Engineer: An aromatic ring marks this site: a phenylalanine on a helix of the nucleoid-associated protein YbaB from Legionellaceae, our target.

The target sequence is: MKPSSGVVVNEDILKALGARTAKAVRVKSAQMEAELASKIEDLEFLVKEGFSTDRLAKAKVDGNHQLLELSFDPSYADWDNQKRTCALMVEAVNDAIYKIDLAIEQEISSIKYKYFSQVIEESDKDN

The starting minibinder, 93 residues long, is: SEKEERKERVERLEPILEAALILANPKIKKIKVRLREPRGAKESEEDAEEKEREYEKELLRDIYKKLEEKRKLAESEKEREIIEELMKLVAQQ

In silico complex, binder last:
Amino acid sequence: MKPSSGVVVNEDILKALGARTAKAVRVKSAQMEAELASKIEDLEFLVKEGFSTDRLAKAKVDGNHQLLELSFDPSYADWDNQKRTCALMVEAVNDAIYKIDLAIEQEISSIKYKYFSQVIEESDKDN
Amino acid sequence: SEKEERKERVERLEPILEAALILANPKIKKIKVRLREPRGAKESEEDAEEKEREYEKELLRDIYKKLEEKRKLAESEKEREIIEELMKLVAQQ
């Protein structure tokens, strides 16, 4: 159960798609792989800020979901209210995680759209 | 608009193209599995491999289900045959 290179193993499927489409899938899959791999390596440099609903707490998270910073607006003075202080931090962190996941999804979707469009263009030539 | 029409074409063909690309290049499958994993994990190598296989099963299951839905909407017998072949190959992964 050791397949040859991925290109060779999937030759029957590629033939069913038509000659130009099959070539496009092979070429574009290699290009897409390279771009996706580069994106994963760069995730540690992607950073997003999140805020509590009242914007008094701020969090920074990177693409590997590491919490880089957690802070409060200088005006925040309700430190004796432990429940509220912790709740605002949780809100800011969750907002940062939501934003980082959205940013990653958008970049992946953009890469997908780019290469799927190119395969479709080549597939249209077969017809 | 042209931009929206092109986006709709990509969305229509996405299940077929995603399956074809993952089957043609297994490294794309690995990358997509890594994107599903929680980041920042402090895991042993063995735990990471087990979770990677788990996320791989999730990915393949999602692709298979999308192909099933697309098969129901297939507009030609040739399209249906392609989708069914892709489903068989995805299930063998």

Analyst: That residue is target F116, which lies against the binder's first helix. Every structure and binding effect here is computed, and however believable, none is measured. Each trial mutates the template, meaning the best design so far, and is compared with it.

Engineer: Does L17->I sacrifice binding strength?

Analyst: Yes, predicted strength drops. Binder L17, in the first helix, rests on target F116 and I120. Isoleucine keeps both and adds V119, but binder L86 loses target I13. Branching close to the backbone may suit this helix less well.

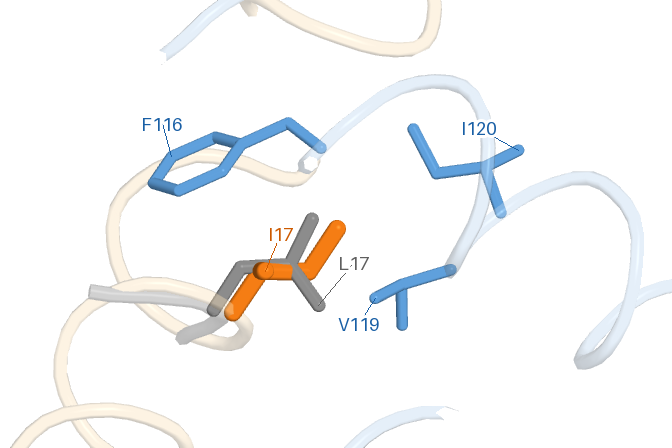
L17->I, with the old side chain in gray, the new one in orange, and target F116, V119 and I120 in blue. These views use one predicted model apiece and draw its polar contacts as dashes; the description keeps to bonds found in a majority of the models.

Engineer: Is binding preserved in the N25->R variant?

Analyst: No, it is predicted to fall sharply. Binder N25, in the loop after the first helix, hydrogen-bonds to target E33 and the backbone of target S29. The arginine variant has no reliable placement, perhaps because so long a side chain cannot reproduce those close bonds.

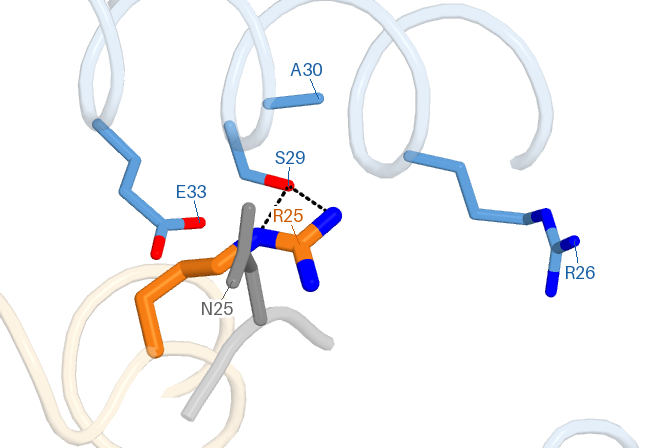
N25->R beside target R26, S29, A30 and E33.

Engineer: Would swapping the template for the I28->L variant improve our hit?

Analyst: Yes, a predicted improvement, and it becomes the template. In the second helix, leucine keeps isoleucine's contacts with target S29 and E33 and also reaches M32. The binder shifts, its K7 meeting target Y113 and its E18 pairing with target K112, while its R39 leaves target H65. Leucine's shape may seat both helices better.

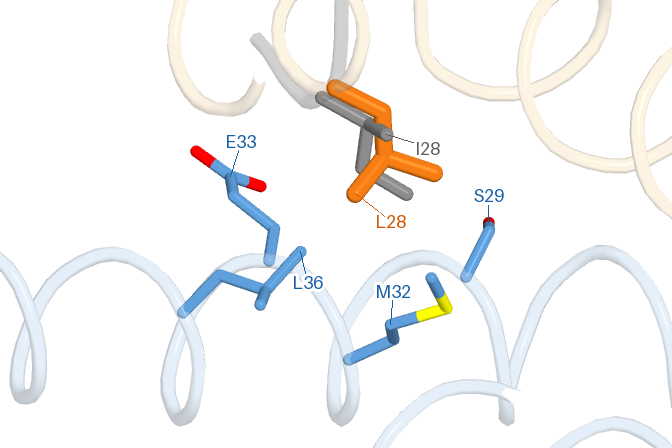
I28->L among target S29, M32, E33 and L36.

Engineer: Does L28->R cost binding strength?

Analyst: Yes, the predicted cost is large. Leucine lies against target S29, M32 and E33, whereas arginine leaves the binding mode uncertain. Despite the nearby glutamate, this position seems to need a hydrophobic side chain.

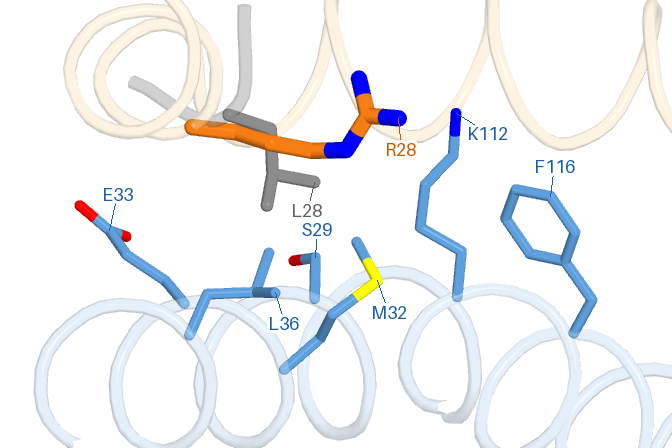
L28->R with target S29, M32, E33, L36, K112 and F116.

Engineer: Does binding hold up with R9->W?

Analyst: No, modelled binding is much reduced. Binder R9, in the first helix, touches target I120 and forms a salt bridge with D124. Tryptophan retains only the I120 contact, and packing also thins at target E33 and I40. The charge pair probably matters more than added bulk.

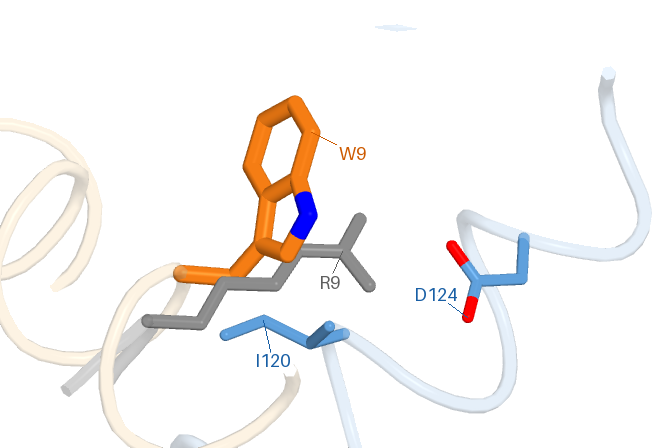
R9->W beside target I120 and D124.

Engineer: Would the E14->Q variant be a step up from the template?

Analyst: No, a major predicted setback. Binder E14, also in the first helix, leans on target F116 and forms a salt bridge with K112. Glutamine is similar in size but neutral, and yields no dependable complex, suggesting that the negative charge is important.

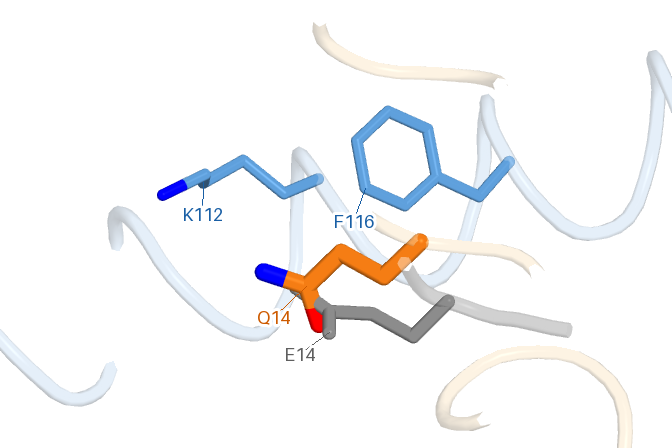
E14->Q beside target K112 and F116.

Engineer: Does I82->M give up any strength?

Analyst: No, predicted strength is about the same, and the template keeps isoleucine. Binder I82, in the fourth helix, only grazes target A16, while methionine rests on target L17. One peripheral hydrophobic contact appears about as useful as the other.

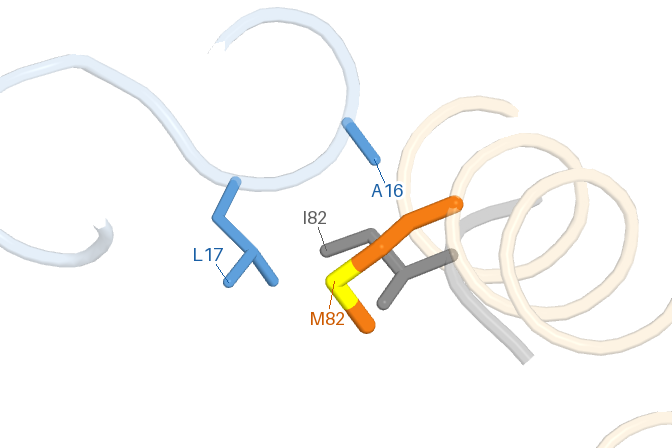
I82->M near target A16 and L17.

Engineer: Is binding preserved with the binder mutation L17->W?

Analyst: No, it is expected to weaken greatly. Leucine sits on target F116, V119 and I120. Tryptophan gains target L17, T21, V25 and S123 but leaves F116. The binder moves, and its E18 loses the salt bridge to target K112. The large ring probably displaces the helix, so touching more residues need not mean fitting better.

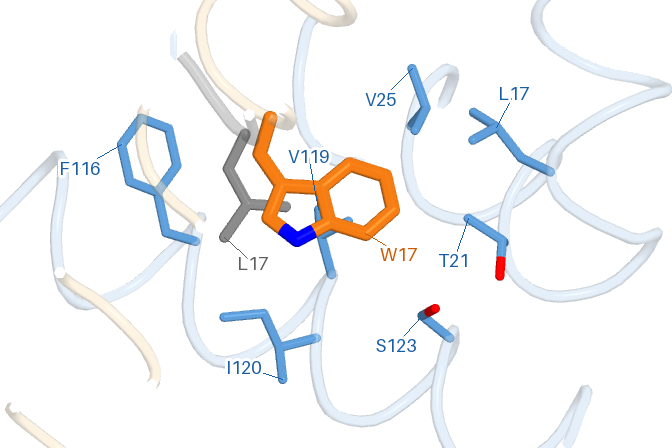
Binder L17->W among target L17, T21, V25, F116, V119, I120 and S123.

Engineer: Would moving to the A24->G variant improve our hit?

Analyst: No, the computed setback is large. Binder A24, at the end of the first helix, brushes target V9, V25 and S29. Glycine makes no lasting contact, and the binder shifts, losing some packing on target E33, L36 and I40. Glycine's flexibility may unsettle the helix end and the adjoining loop.

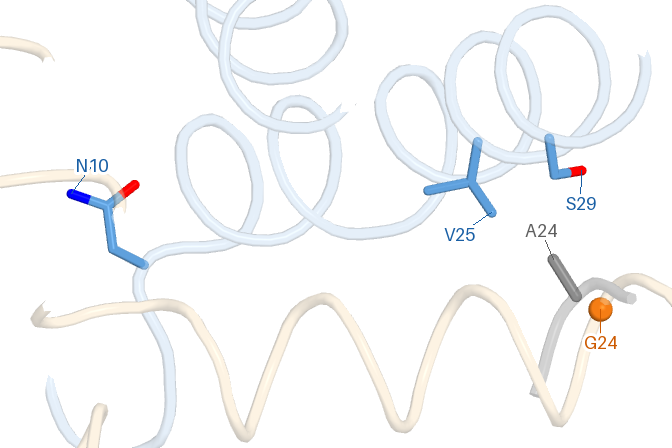
A24->G near target N10, V25 and S29.

Engineer: Does L23->K sacrifice strength?

Analyst: Yes, a great deal, by prediction. Binder L23, in the first helix, has no consistent target contact, and the lysine variant cannot be placed with confidence. The contacts don't explain this, though leucine might support the binder's own fold.

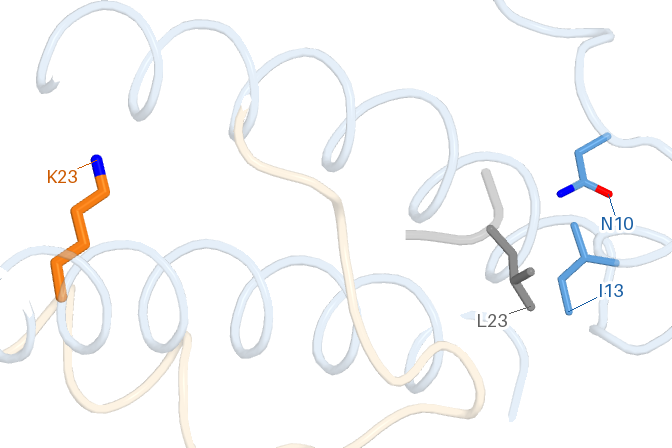
L23->K, laid onto the template's pose, near target N10 and I13.

Engineer: Is binding maintained in the P38->N variant?

Analyst: No, predicted binding is reduced. Binder P38, in the loop after the second helix, sits against target N64. Asparagine only skims target L43, G63, N64 and H65, and some packing on E33 and I40 goes too. Proline's rigidity may hold this loop in place.

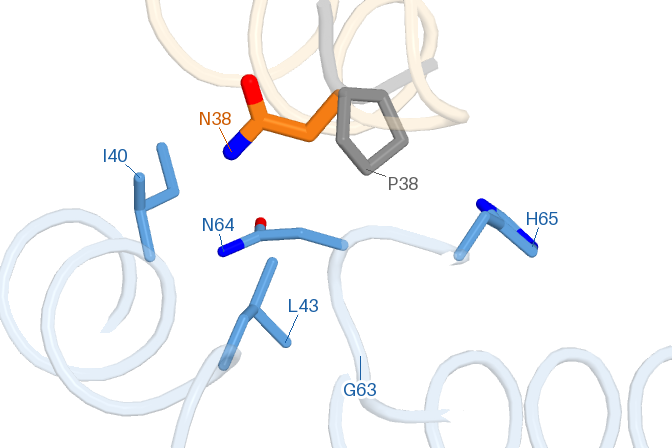
P38->N with target I40, L43, G63, N64 and H65.

Engineer: Would trading the template for the L13->M variant help?

Analyst: Yes, predicted binding improves, and this mutation is carried forward. Both side chains touch target I120 from the first helix. Elsewhere, binder R36 gains packing on target E105, while binder V10 loses target I120. Flexible methionine may settle more comfortably, but the contacts give no clear reason.

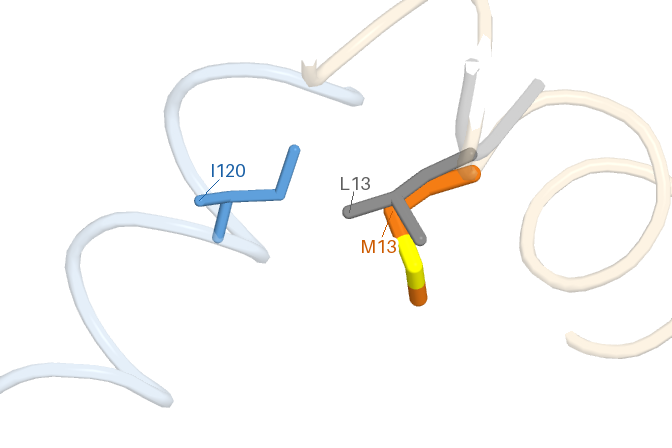
L13->M beside target I120.

Engineer: Does L35->W cost us strength?

Analyst: Yes, modelled strength declines. Binder L35, in the second helix, nestles among target L36, K39, I40, L43 and I108. Tryptophan keeps these, adds I104 and E107, and hydrogen-bonds to the L36 backbone. However, binder R36 loses its salt bridge with target E105, so the bulk may come at a neighbor's expense.

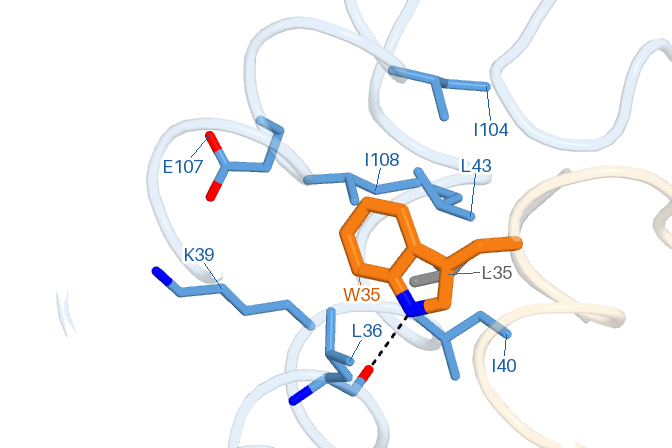
L35->W among target L36, K39, I40, L43, I104, E107 and I108.

Engineer: Is binding preserved with E85->K?

Analyst: No, it is predicted to weaken. Neither residue at this fourth-helix position stays in touch with the target. Binder E18 loses packing on target F116, and binder R36 on target I108, but how the charge reversal would cause that is unclear.

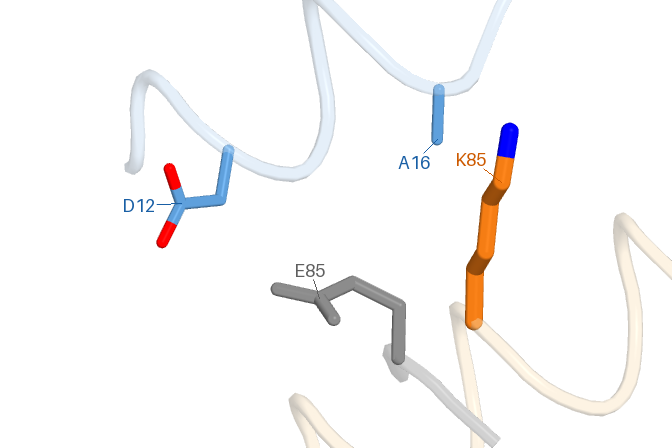
E85->K near target D12 and A16.

Engineer: Would the P38->H variant improve on the template?

Analyst: No, it is a severe setback in the predictions. Proline here rests on target N64 and H65, whereas histidine makes only glancing contact with L43, G63 and H65. As with asparagine, losing proline's constraint plausibly loosens the loop.

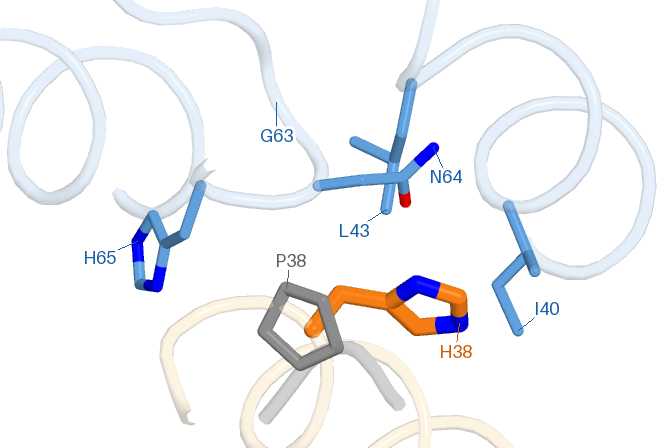
P38->H with target I40, L43, G63, N64 and H65.

Engineer: Does L35->F sacrifice binding strength?

Analyst: Yes, computed strength falls. Phenylalanine keeps target L36, K39, I40 and I108 but loses L43, and the salt bridge from binder R36 to target E105 disappears again. Both aromatic mutations suggest that leucine better fits the available space.

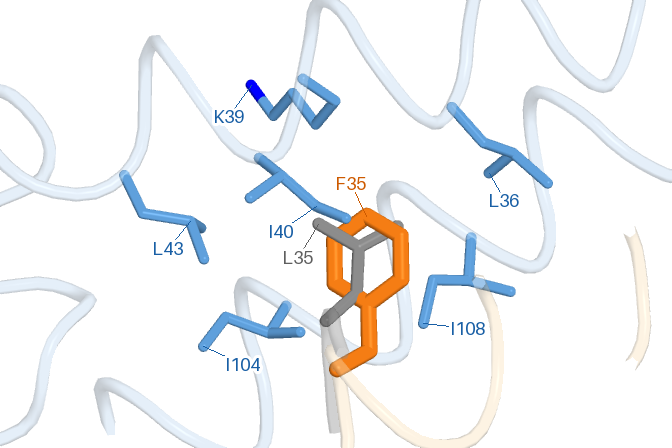
L35->F among target L36, K39, I40, L43, I104 and I108.

Engineer: Is binding preserved in the L21->F variant?

Analyst: Preserved and improved, by prediction, so it becomes the template. Binder L21, in the first helix, contacts target V25, S29 and F116. Phenylalanine keeps them and extends to K28, M32, Y115 and V119. The ring appears to fill a largely hydrophobic space between the target's helices.

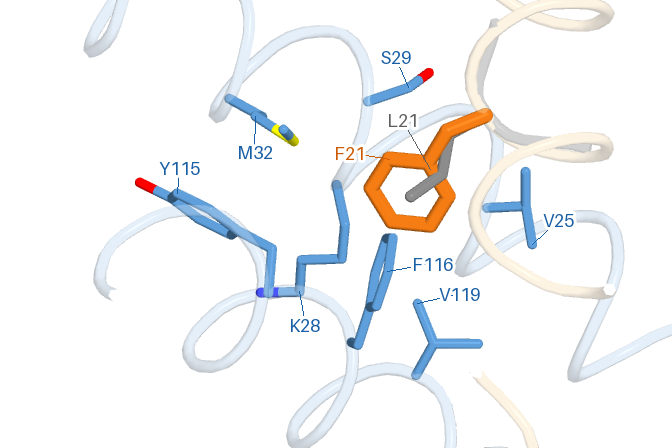
L21->F among target V25, K28, S29, M32, Y115, F116 and V119.

Engineer: Which design is best overall?

Analyst: The one carrying L13->M/L21->F/I28->L. It is predicted to bind far better than the start, and its interface is modelled with confidence.

Its sequence is: SEKEERKERVERMEPILEAAFILANPKLKKIKVRLREPRGAKESEEDAEEKEREYEKELLRDIYKKLEEKRKLAESEKEREIIEELMKLVAQQ

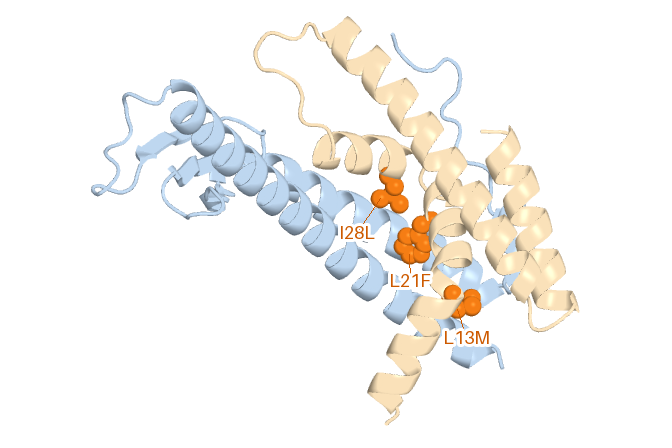
The whole final complex, with the target in pale blue, the binder in pale orange, and the L13->M/L21->F/I28->L side chains as orange spheres.

Engineer: What does this target want from a binder?

Analyst: The predictions favor hydrophobic side chains sized to each spot. On the binder's first helix, that means methionine at 13 against target I120, leucine at 17 against target F116, and phenylalanine at 21 between the target's helices. On the second, it means leucine at 28 by target M32 and at 35 by target I40 and I108.

Around that core, they favor salt bridges from binder R9 to target D124, binder E14 and E18 to target K112, and binder R36 to target E105. In the binder's loops, they favor hydrogen-bonding N25 and rigid P38.

They argue against isoleucine or tryptophan at binder position 17, aromatic rings at 35, arginine at 25 or 28, and removing the charge at 9 or 14. Glycine at 24 and lysine at 23 or 85 are also disfavored, even though those positions make little or no contact with the target.